# Substitutions in a minibinder against *Vibrio* FhuF

The target is the ferric iron reductase protein FhuF from *Vibrio*.

Target sequence: MSQKAKVERYREPMSSASNNGTLSDIEWETLTQLGLKKYRSESVHPLHISSRLLLDKKECLSILNAIMPELGAPDLKVTASLVIKRMAFLVLAPTLYAMSVYNKGLNLTIDNSVFEYPLNERIWQNGMPIFDTQVSLALDERAPWREGVLRQAFSEHLTPLVNVFNEVTGVSKRVLWENVAVRIFSVYERRILPNVANELKAVVEDDLRFIVNAQTHGIFSVEENPVTRFYGKRKPLAEPADPVRMRRTCCYYYKATSPEVYCSNCPLLLKKKHS

Starting binder sequence: RTFRDLVEIIREKLTNSKDKKLLNLVVGENDPFVDANALINFVKKYGLGISPDEIIEYVRKLR

The predicted pose of the binder on its target:
Amino acid sequence: MSQKAKVERYREPMSSASNNGTLSDIEWETLTQLGLKKYRSESVHPLHISSRLLLDKKECLSILNAIMPELGAPDLKVTASLVIKRMAFLVLAPTLYAMSVYNKGLNLTIDNSVFEYPLNERIWQNGMPIFDTQVSLALDERAPWREGVLRQAFSEHLTPLVNVFNEVTGVSKRVLWENVAVRIFSVYERRILPNVANELKAVVEDDLRFIVNAQTHGIFSVEENPVTRFYGKRKPLAEPADPVRMRRTCCYYYKATSPEVYCSNCPLLLKKKHS
Amino acid sequence: RTFRDLVEIIREKLTNSKDKKLLNLVVGENDPFVDANALINFVKKYGLGISPDEIIEYVRKLR
Repeated sequence: MSQKAKVERYREPMSSASNNGTLSDIEWETLTQLGLKKYRSESVHPLHISSRLLLDKKECLSILNAIMPELGAPDLKVTASLVIKRMAFLVLAPTLYAMSVYNKGLNLTIDNSVFEYPLNERIWQNGMPIFDTQVSLALDERAPWREGVLRQAFSEHLTPLVNVFNEVTGVSKRVLWENVAVRIFSVYERRILPNVANELKAVVEDDLRFIVNAQTHGIFSVEENPVTRFYGKRKPLAEPADPVRMRRTCCYYYKATSPEVYCSNCPLLLKKKHS
Repeated sequence: RTFRDLVEIIREKLTNSKDKKLLNLVVGENDPFVDANALINFVKKYGLGISPDEIIEYVRKLR
């Protein structure tokens, strides 16, 4: 089955013209550095699939098996964890940056997205092409607009992927949701807040608080907000000098390295010190 | 020797605050799994005298 035929099966939703806008060239330049791309059949990486097709369990399994040796992962659970870790970045970094910094809502639904999966020496060589590059604008009512933007990235993208990766591989949803949570926190705390103008900091901080608030679980289409429990205080560590928020679960990255390399926030580092 | 050490080498080659701010955005994690591709693309764009192959080799040695 050709990639072109699979892509053509998915219809773009009818857009509302009243609240639509575009990204400026400068905004595109920044978001491209975060992995955002416009889909073009002549330039998309040959190793790609329409993101919607990952929700088909057979396609999901096929893609994860293809990625597993390229990551050096020992099994499908580790593969799924590392793929969600990457996809969370590609979906959330541009979405959250554009929403909080530009007041522009990207359509990062799974229907609007393409998953490219090349690796070189276990380093991802991918972005996330999208079909419809129109953005929604936060004209008069920012709060409902914000909720809609976030539902597109979570309810209509990452949540279905977490569910299907769990179903296909048996990897814990708690591990997968913590991978997502860590990405939300790092995008705001390490990328946006240090670089944003002082007059925007209150809005940016309110956006983070909204996402992690237990009462806003509806943006994830999950009965309990799946990321709130991971939002704890950052702790100073001797090395590195910057405080870090320790994970509650292991992302399994160390199982894909030789020798073993642990993430700086890995809970196994505490056990390693006692050894 | 860490991924952060590599980022600091690259930061020392930059001469203006706009480029340093963009570097901070690009390598927000100091984690090669997340940031190495973006760092490679940043280096290609600015021509800083470090090749993509040197970055790949450095990251490979961290593993």

All structures and effects on binding described here are computational predictions rather than measurements.

## Round 1: F33D and N37S

The F33D/N37S variant is predicted to be a stronger binder than the starting design and becomes the running best. Binder Phe33 lies against target Leu82, Lys85, Trp124 and Tyr253, whereas Asp33 finds no lasting partner. In the same helix, Ser37 trades asparagine's packing against target Trp124 and Gln125 for hydrogen bonds to Arg86 and the Trp124 backbone. Binder Asp31 also gains a salt bridge to target Arg183. These polar contacts may outweigh the lost aromatic packing.

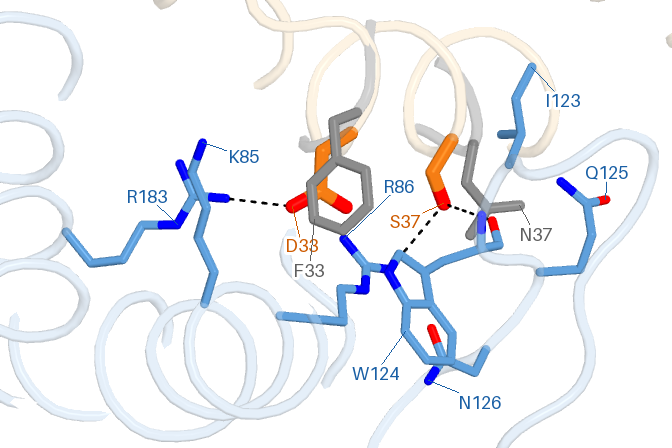
F33D and N37S near target Lys85, Arg86 and Trp124, with old side chains in gray, new ones in orange and target residues in blue. Each close-up shows one of several predicted models, with close polar atoms joined by dashes; a bond that most other predictions lack is treated as absent in the text.

## Round 2: K18R and E29D

Once K18R and E29D are adopted, the binder is predicted to bind more tightly, and both are carried forward. Binder Glu29 only grazes target Arg190, but the shorter Asp29 forms salt bridges with Arg183 and Arg191 and a hydrogen bond with Ser186. Binder Arg18 loses lysine's bridge to target Glu29. Elsewhere, binder Asp33 pairs with target Lys85, while Asp31 releases Arg183. A loop carboxylate better placed among the arginines plausibly contributes to the gain.

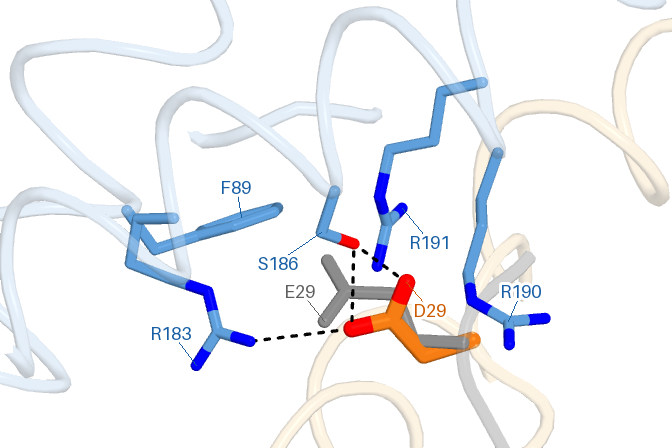
E29D beside target Arg183, Ser186, Arg190 and Arg191.

## Round 3: V27D and K45H

Provided V27D and K45H are present, the binder's hold is expected to loosen greatly, so neither is kept. The variant cannot be placed reliably on the target, leaving its contacts unknown. A mostly neutral histidine would probably forfeit binder Lys45's salt bridge to target Glu29. Binder Val27 only brushes target Arg191, but an aspartate there might unsettle the second helix.

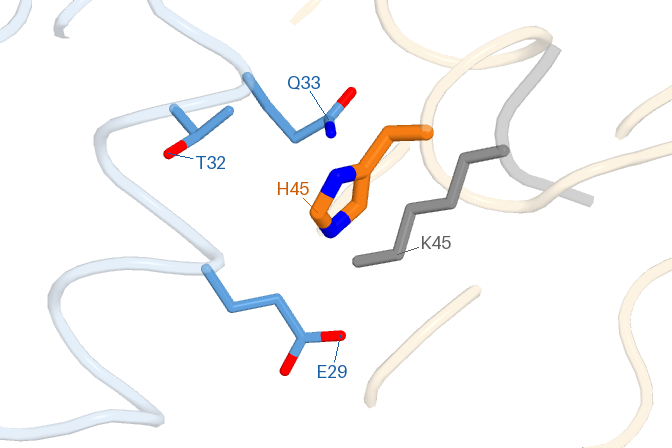
K45H with target Glu29, Thr32 and Gln33.

## Round 4: R18L and N41Y

The R18L/N41Y variant is about equal to the running best in predicted binding and is set aside. Binder Leu18 gives up a marginal contact with target Ile26, while Tyr41 rests against target Thr32 and Gln33, where asparagine only skims Gln33. The added aromatic surface brings no evident net benefit.

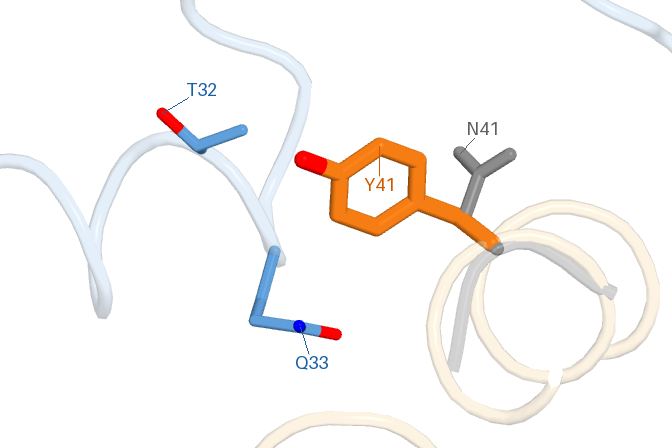
N41Y beside target Thr32 and Gln33.

## Round 5: R4G and L62K

With R4G and L62K in place, the binder is predicted to bind more loosely, and the pair is dropped. Binder Gly4 loses arginine's faint contact with target Asp242, and position 62 engages the target in neither form. Binder Asp31 takes over target Lys85 from Asp33 and also pairs with Arg183. These contacts do not clearly explain the loss, though glycine may destabilize the first helix.

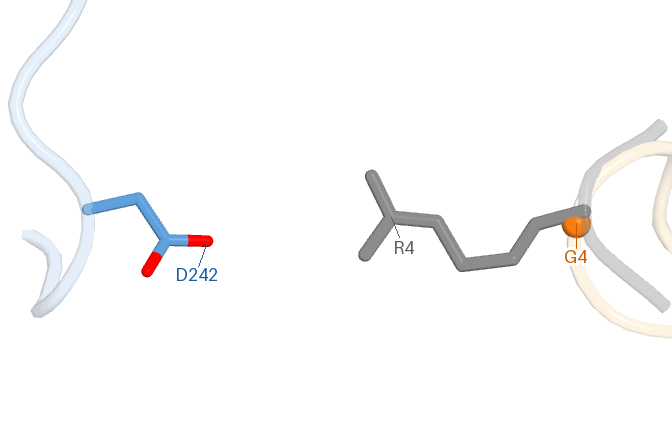
R4G near target Asp242.

## Round 6: F42E and R63F

Given F42E and R63F, the binder's modelled hold loosens sharply, and the running best stands. Binder Glu42 hydrogen-bonds to target Gln33, which phenylalanine scarcely reaches. The terminal Phe63 meets target Val261, abandoning arginine's hydrogen bond to the Glu121 backbone and its proximity to the like-charged Arg122. Binder Arg60 gains a bridge to target Glu121, but binder Leu22 leaves target Thr30. Replacing Phe42 with a charge may disturb the binder's own packing.

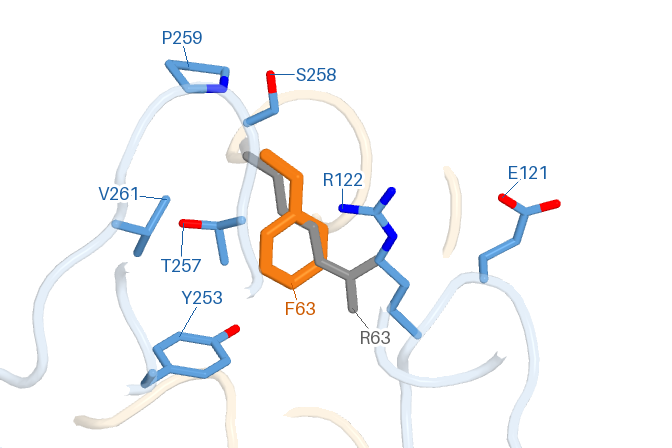
R63F among target Glu121, Arg122 and Val261.

## Round 7: A36V and R60I

The A36V/R60I variant is computed to be a much weaker binder than the running best and is discarded. Binder Val36 sits against target Ile123, as alanine does, and Ile60 contacts target Glu121 more fully than arginine. However, binder Ser37 loses its hydrogen bond to target Arg86. The branched valine may displace its neighbor, although Ile60 could also be responsible.

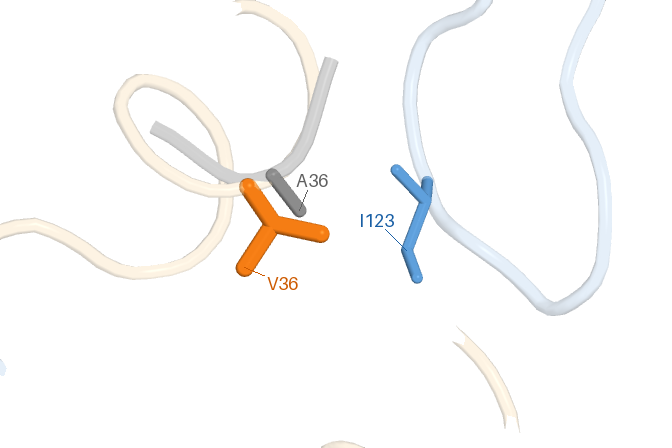
A36V beside target Ile123.

## Round 8: R4K and R63Q

Once R4K and R63Q are introduced, the binder is predicted to bind much as before, and neither is retained. Binder Lys4 loses the light contact with target Asp242. Binder Gln63 exchanges the hydrogen bond to the target's Glu121 backbone for one to Tyr253 and removes a positive charge near Arg122. Neither binder arginine appears indispensable.

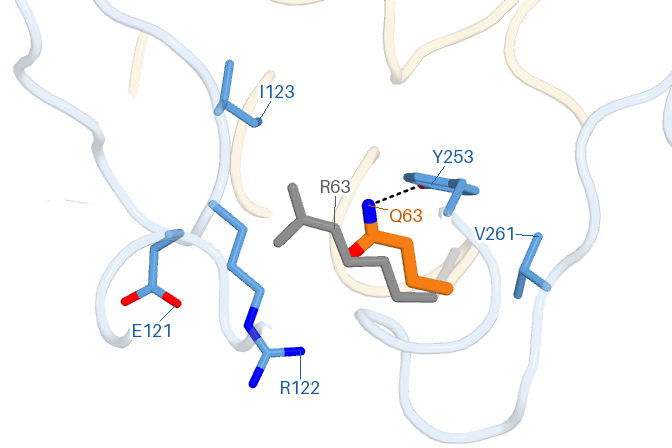
R63Q with target Glu121, Arg122 and Tyr253.

## Round 9: D35E and A36T

Provided D35E and A36T are present, the predicted hold weakens greatly, so both are rejected. Binder Glu35 keeps aspartate's charge but loses its salt bridge to target Arg191, suggesting that length matters here. Binder Thr36 still meets target Ile123 but, like valine, adds a branch. Among other rearrangements, binder Asp31 replaces Asp33 at target Lys85, and binder Leu22 leaves target Gln33. Either substitution could account for the loss.

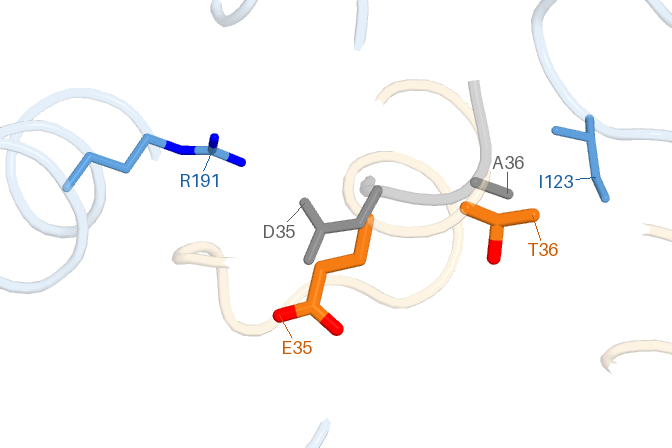
D35E and A36T with target Arg191 and Ile123.

## Round 10: L25M and G28L

The L25M/G28L variant is predicted to be a far weaker binder and is not carried forward. In the running best, binder Leu25 nestles among target Leu34, Tyr97 and Arg191, while Gly28 lightly touches Arg190 and Arg191. No dependable binding arrangement emerges for the variant, so a poorer methionine fit or crowding by Leu28 remains conjecture.

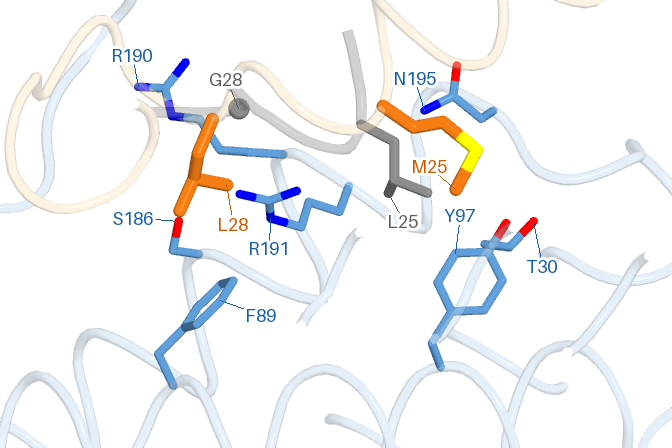
L25M and G28L near target Tyr97, Arg190 and Arg191.

## Round 11: L25Y and V59S

With L25Y and V59S in place, the binder is expected to bind far more loosely, leaving the running best unchanged. Binder Tyr25 keeps leucine's contacts with target Tyr97 and Arg191 and adds hydrogen bonds to Tyr97 and the Asn195 backbone, but loses Leu34. Binder Ser59 retains little of valine's packing against target Ile123, and binder Asp19 approaches the like-charged target Glu29. The new hydrogen bonds apparently cannot repay the lost hydrophobic contact.

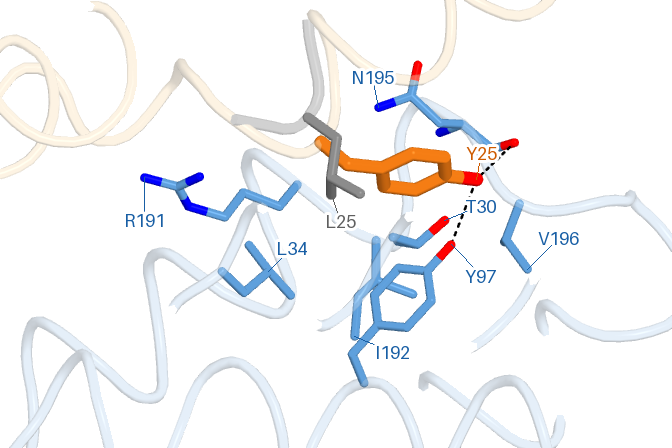
L25Y among target Leu34, Tyr97, Arg191 and Asn195.

## Round 12: D29A and A36G

Given D29A and A36G, the binder's computed hold loosens, and the pair is dropped. Binder Ala29 surrenders aspartate's bonds to target Arg183, Ser186 and Arg191, instead touching Pro194 and hydrogen-bonding to Arg190 through its backbone. Binder Gly36 hardly reaches target Ile123. Lost salt bridges, thinner packing or a more flexible helix could each contribute.

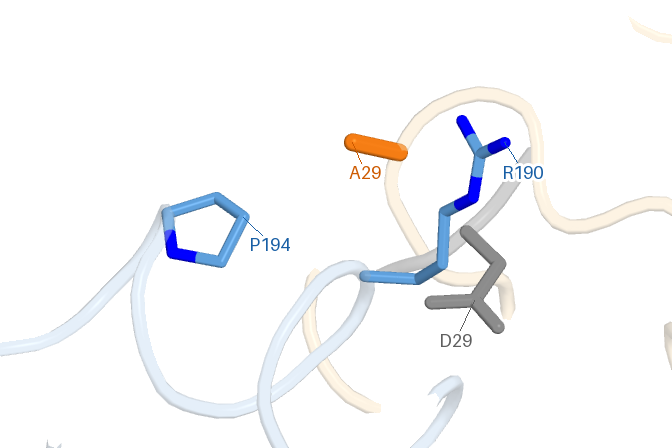
D29A near target Arg190 and Pro194, with the old binder superimposed on the new pose.

## Round 13: D29G and A38L

The D29G/A38L variant is predicted to be a stronger binder and becomes the running best. Binder Leu38 reaches the hydrophobic target residues Leu34 and Phe89, whereas alanine only grazes Gln33. Binder Gly29 gives up aspartate's polar bonds, but Asp31 picks up target Arg183. Binder Asp33 moves from target Lys85 to Ile123 and Tyr253, as binder Ala36 and Val59 cease to pack against Ile123. The leucine's burial is a plausible source of the gain, although its effect is not isolated.

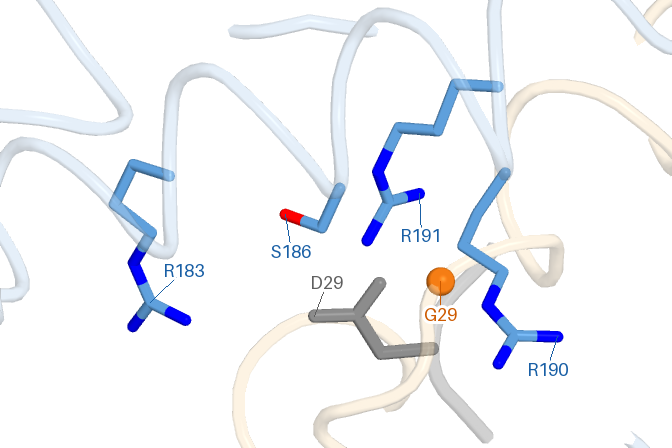
D29G beside target Arg183, Ser186, Arg190 and Arg191.

## Round 14: A36P and P52Q

Once A36P and P52Q are introduced, the binder is predicted to bind much more loosely, and neither is kept. Binder Pro36 restores contact with target Ile123, while position 52 stays at the fringe of target Asn120. The binder shifts: its Asp31 leaves target Arg183 for Arg190 and Arg191, and its Asp33 loses Ile123 and Tyr253. Proline, lacking a backbone amide hydrogen, may distort the third helix.

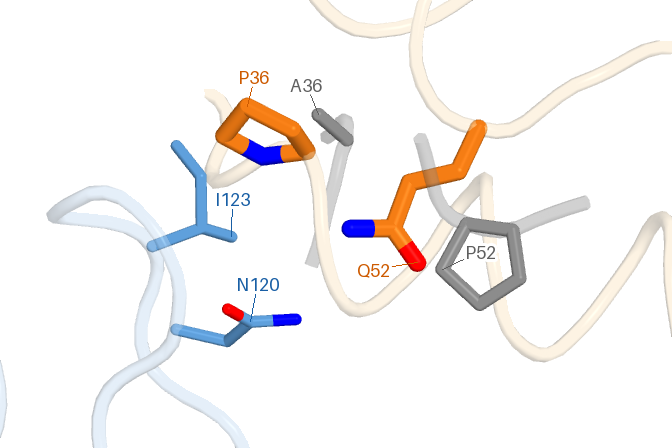
A36P and P52Q with target Ile123 and Asn120.

## Round 15: F3K and K61G

Provided F3K and K61G are present, the binder's hold is expected to stay about the same, so the running best stands. Neither position engages the target before or after. Binder Leu22 and Ala36 gain contact with target Glu29 and Ile123, respectively, while binder Ile56 loses target Asn120.

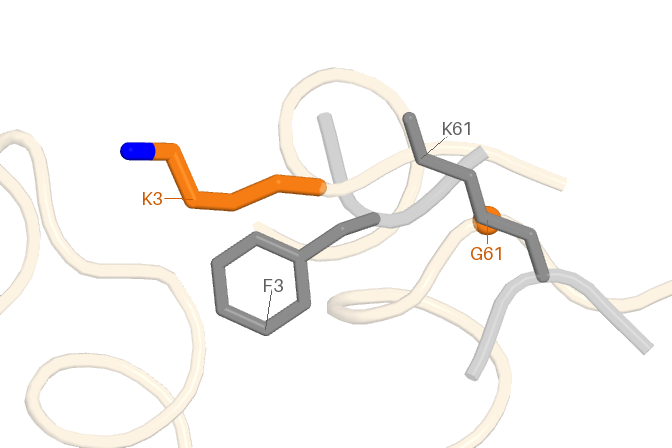
F3K and K61G, with no target residue near enough to draw.

## Round 16: F3K and Y46R

The F3K/Y46R variant is essentially no different in modelled binding and is set aside. Binder position 3 again has no target partner. Binder Arg46 forms a salt bridge with target Glu29, which tyrosine only brushes, but binder Lys45 loses its own bridge there. One cation seems simply to replace another.

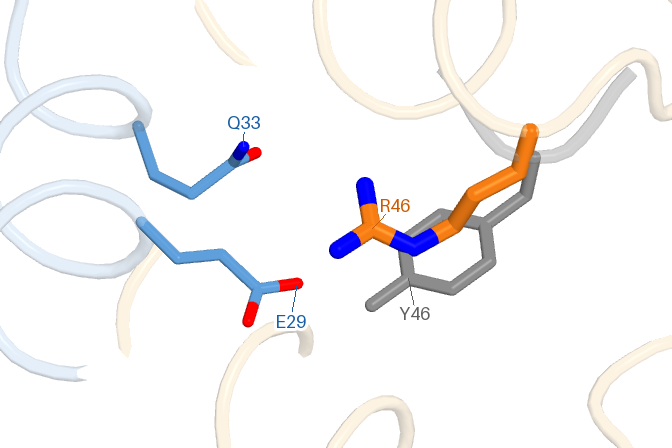
Y46R near target Glu29 and Gln33.

## Round 17: R1K and P32K

With R1K and P32K in place, the binder is predicted to bind about as before, and the pair is not retained. Neither binder position makes a lasting target contact in either form, consistent with the neutral result.

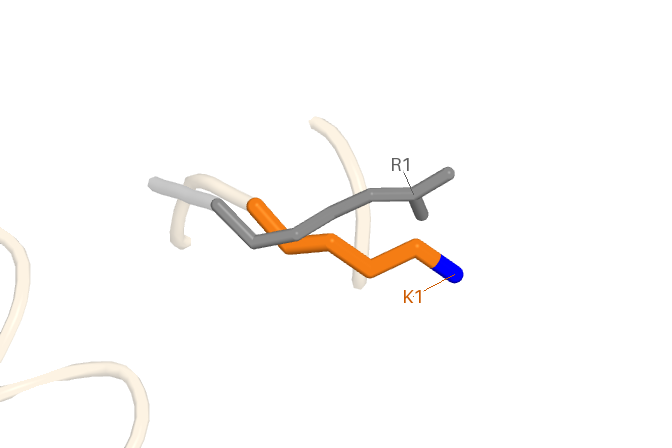
R1K, with no target residue within drawing range.

## Round 18: I10L and A36P

Given I10L and A36P, the predicted hold loosens, and both are rejected. Binder position 10 stays off the interface, while Pro36 again meets target Ile123. The shift of round 14 recurs, with the same losses at binder Asp31 and Asp33, which points to the shared proline as the likely cause.

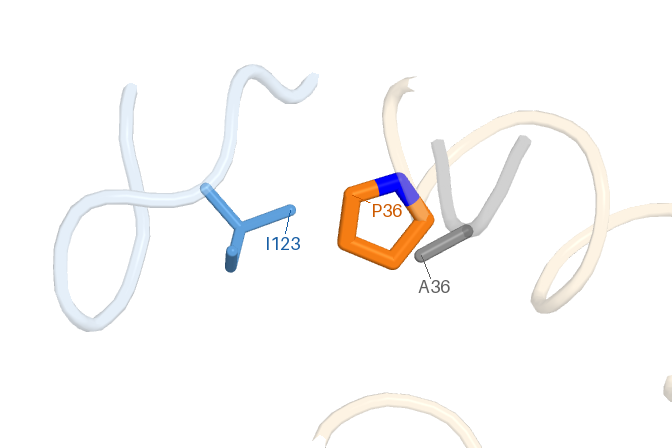
A36P beside target Ile123.

## The final design

The best design overall comes from round 13 and carries K18R, E29G, F33D, N37S and A38L relative to the start. It is predicted to bind far more strongly than the starting design, and its interface is modelled with confidence.

Final binder sequence: RTFRDLVEIIREKLTNSRDKKLLNLVVGGNDPDVDASLLINFVKKYGLGISPDEIIEYVRKLR

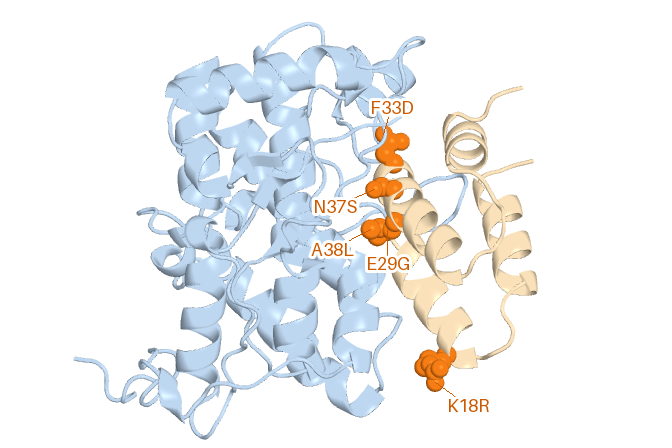
The final complex, with the target in pale blue, the binder in pale orange and side chains that differ from the start as orange spheres.

## What FhuF wants from a binder

Because the substitutions come in pairs, preferences at single positions are inferences. The predictions favor aliphatic side chains on the target patch formed by Leu34, Phe89 and Tyr97, supplied by binder Leu25, Val34 and Leu38. Binder Leu22 and Val26 extend this packing to target Gln33, and binder Ile56 covers target Asn120, Glu121 and Ile123.

Around these, the predictions favor short polar side chains: binder Asp35 at target Arg191, Asp31 at Arg183, Asp33 at Tyr253, and Ser37 at Arg86 and the Trp124 backbone. Target Glu29 accepts a cation from binder position 45 or 46. An acid at binder position 29 appears dispensable when Leu38 is present.

Binder position 36 fares best as alanine, since every variant with glycine, valine, threonine or proline there is predicted to bind more weakly. The predictions also disfavor pairs that replace binder Leu25, lengthen Asp35 or put acids in place of Val27 or Phe42, and they show no gain from the substitutions tried near the binder's termini.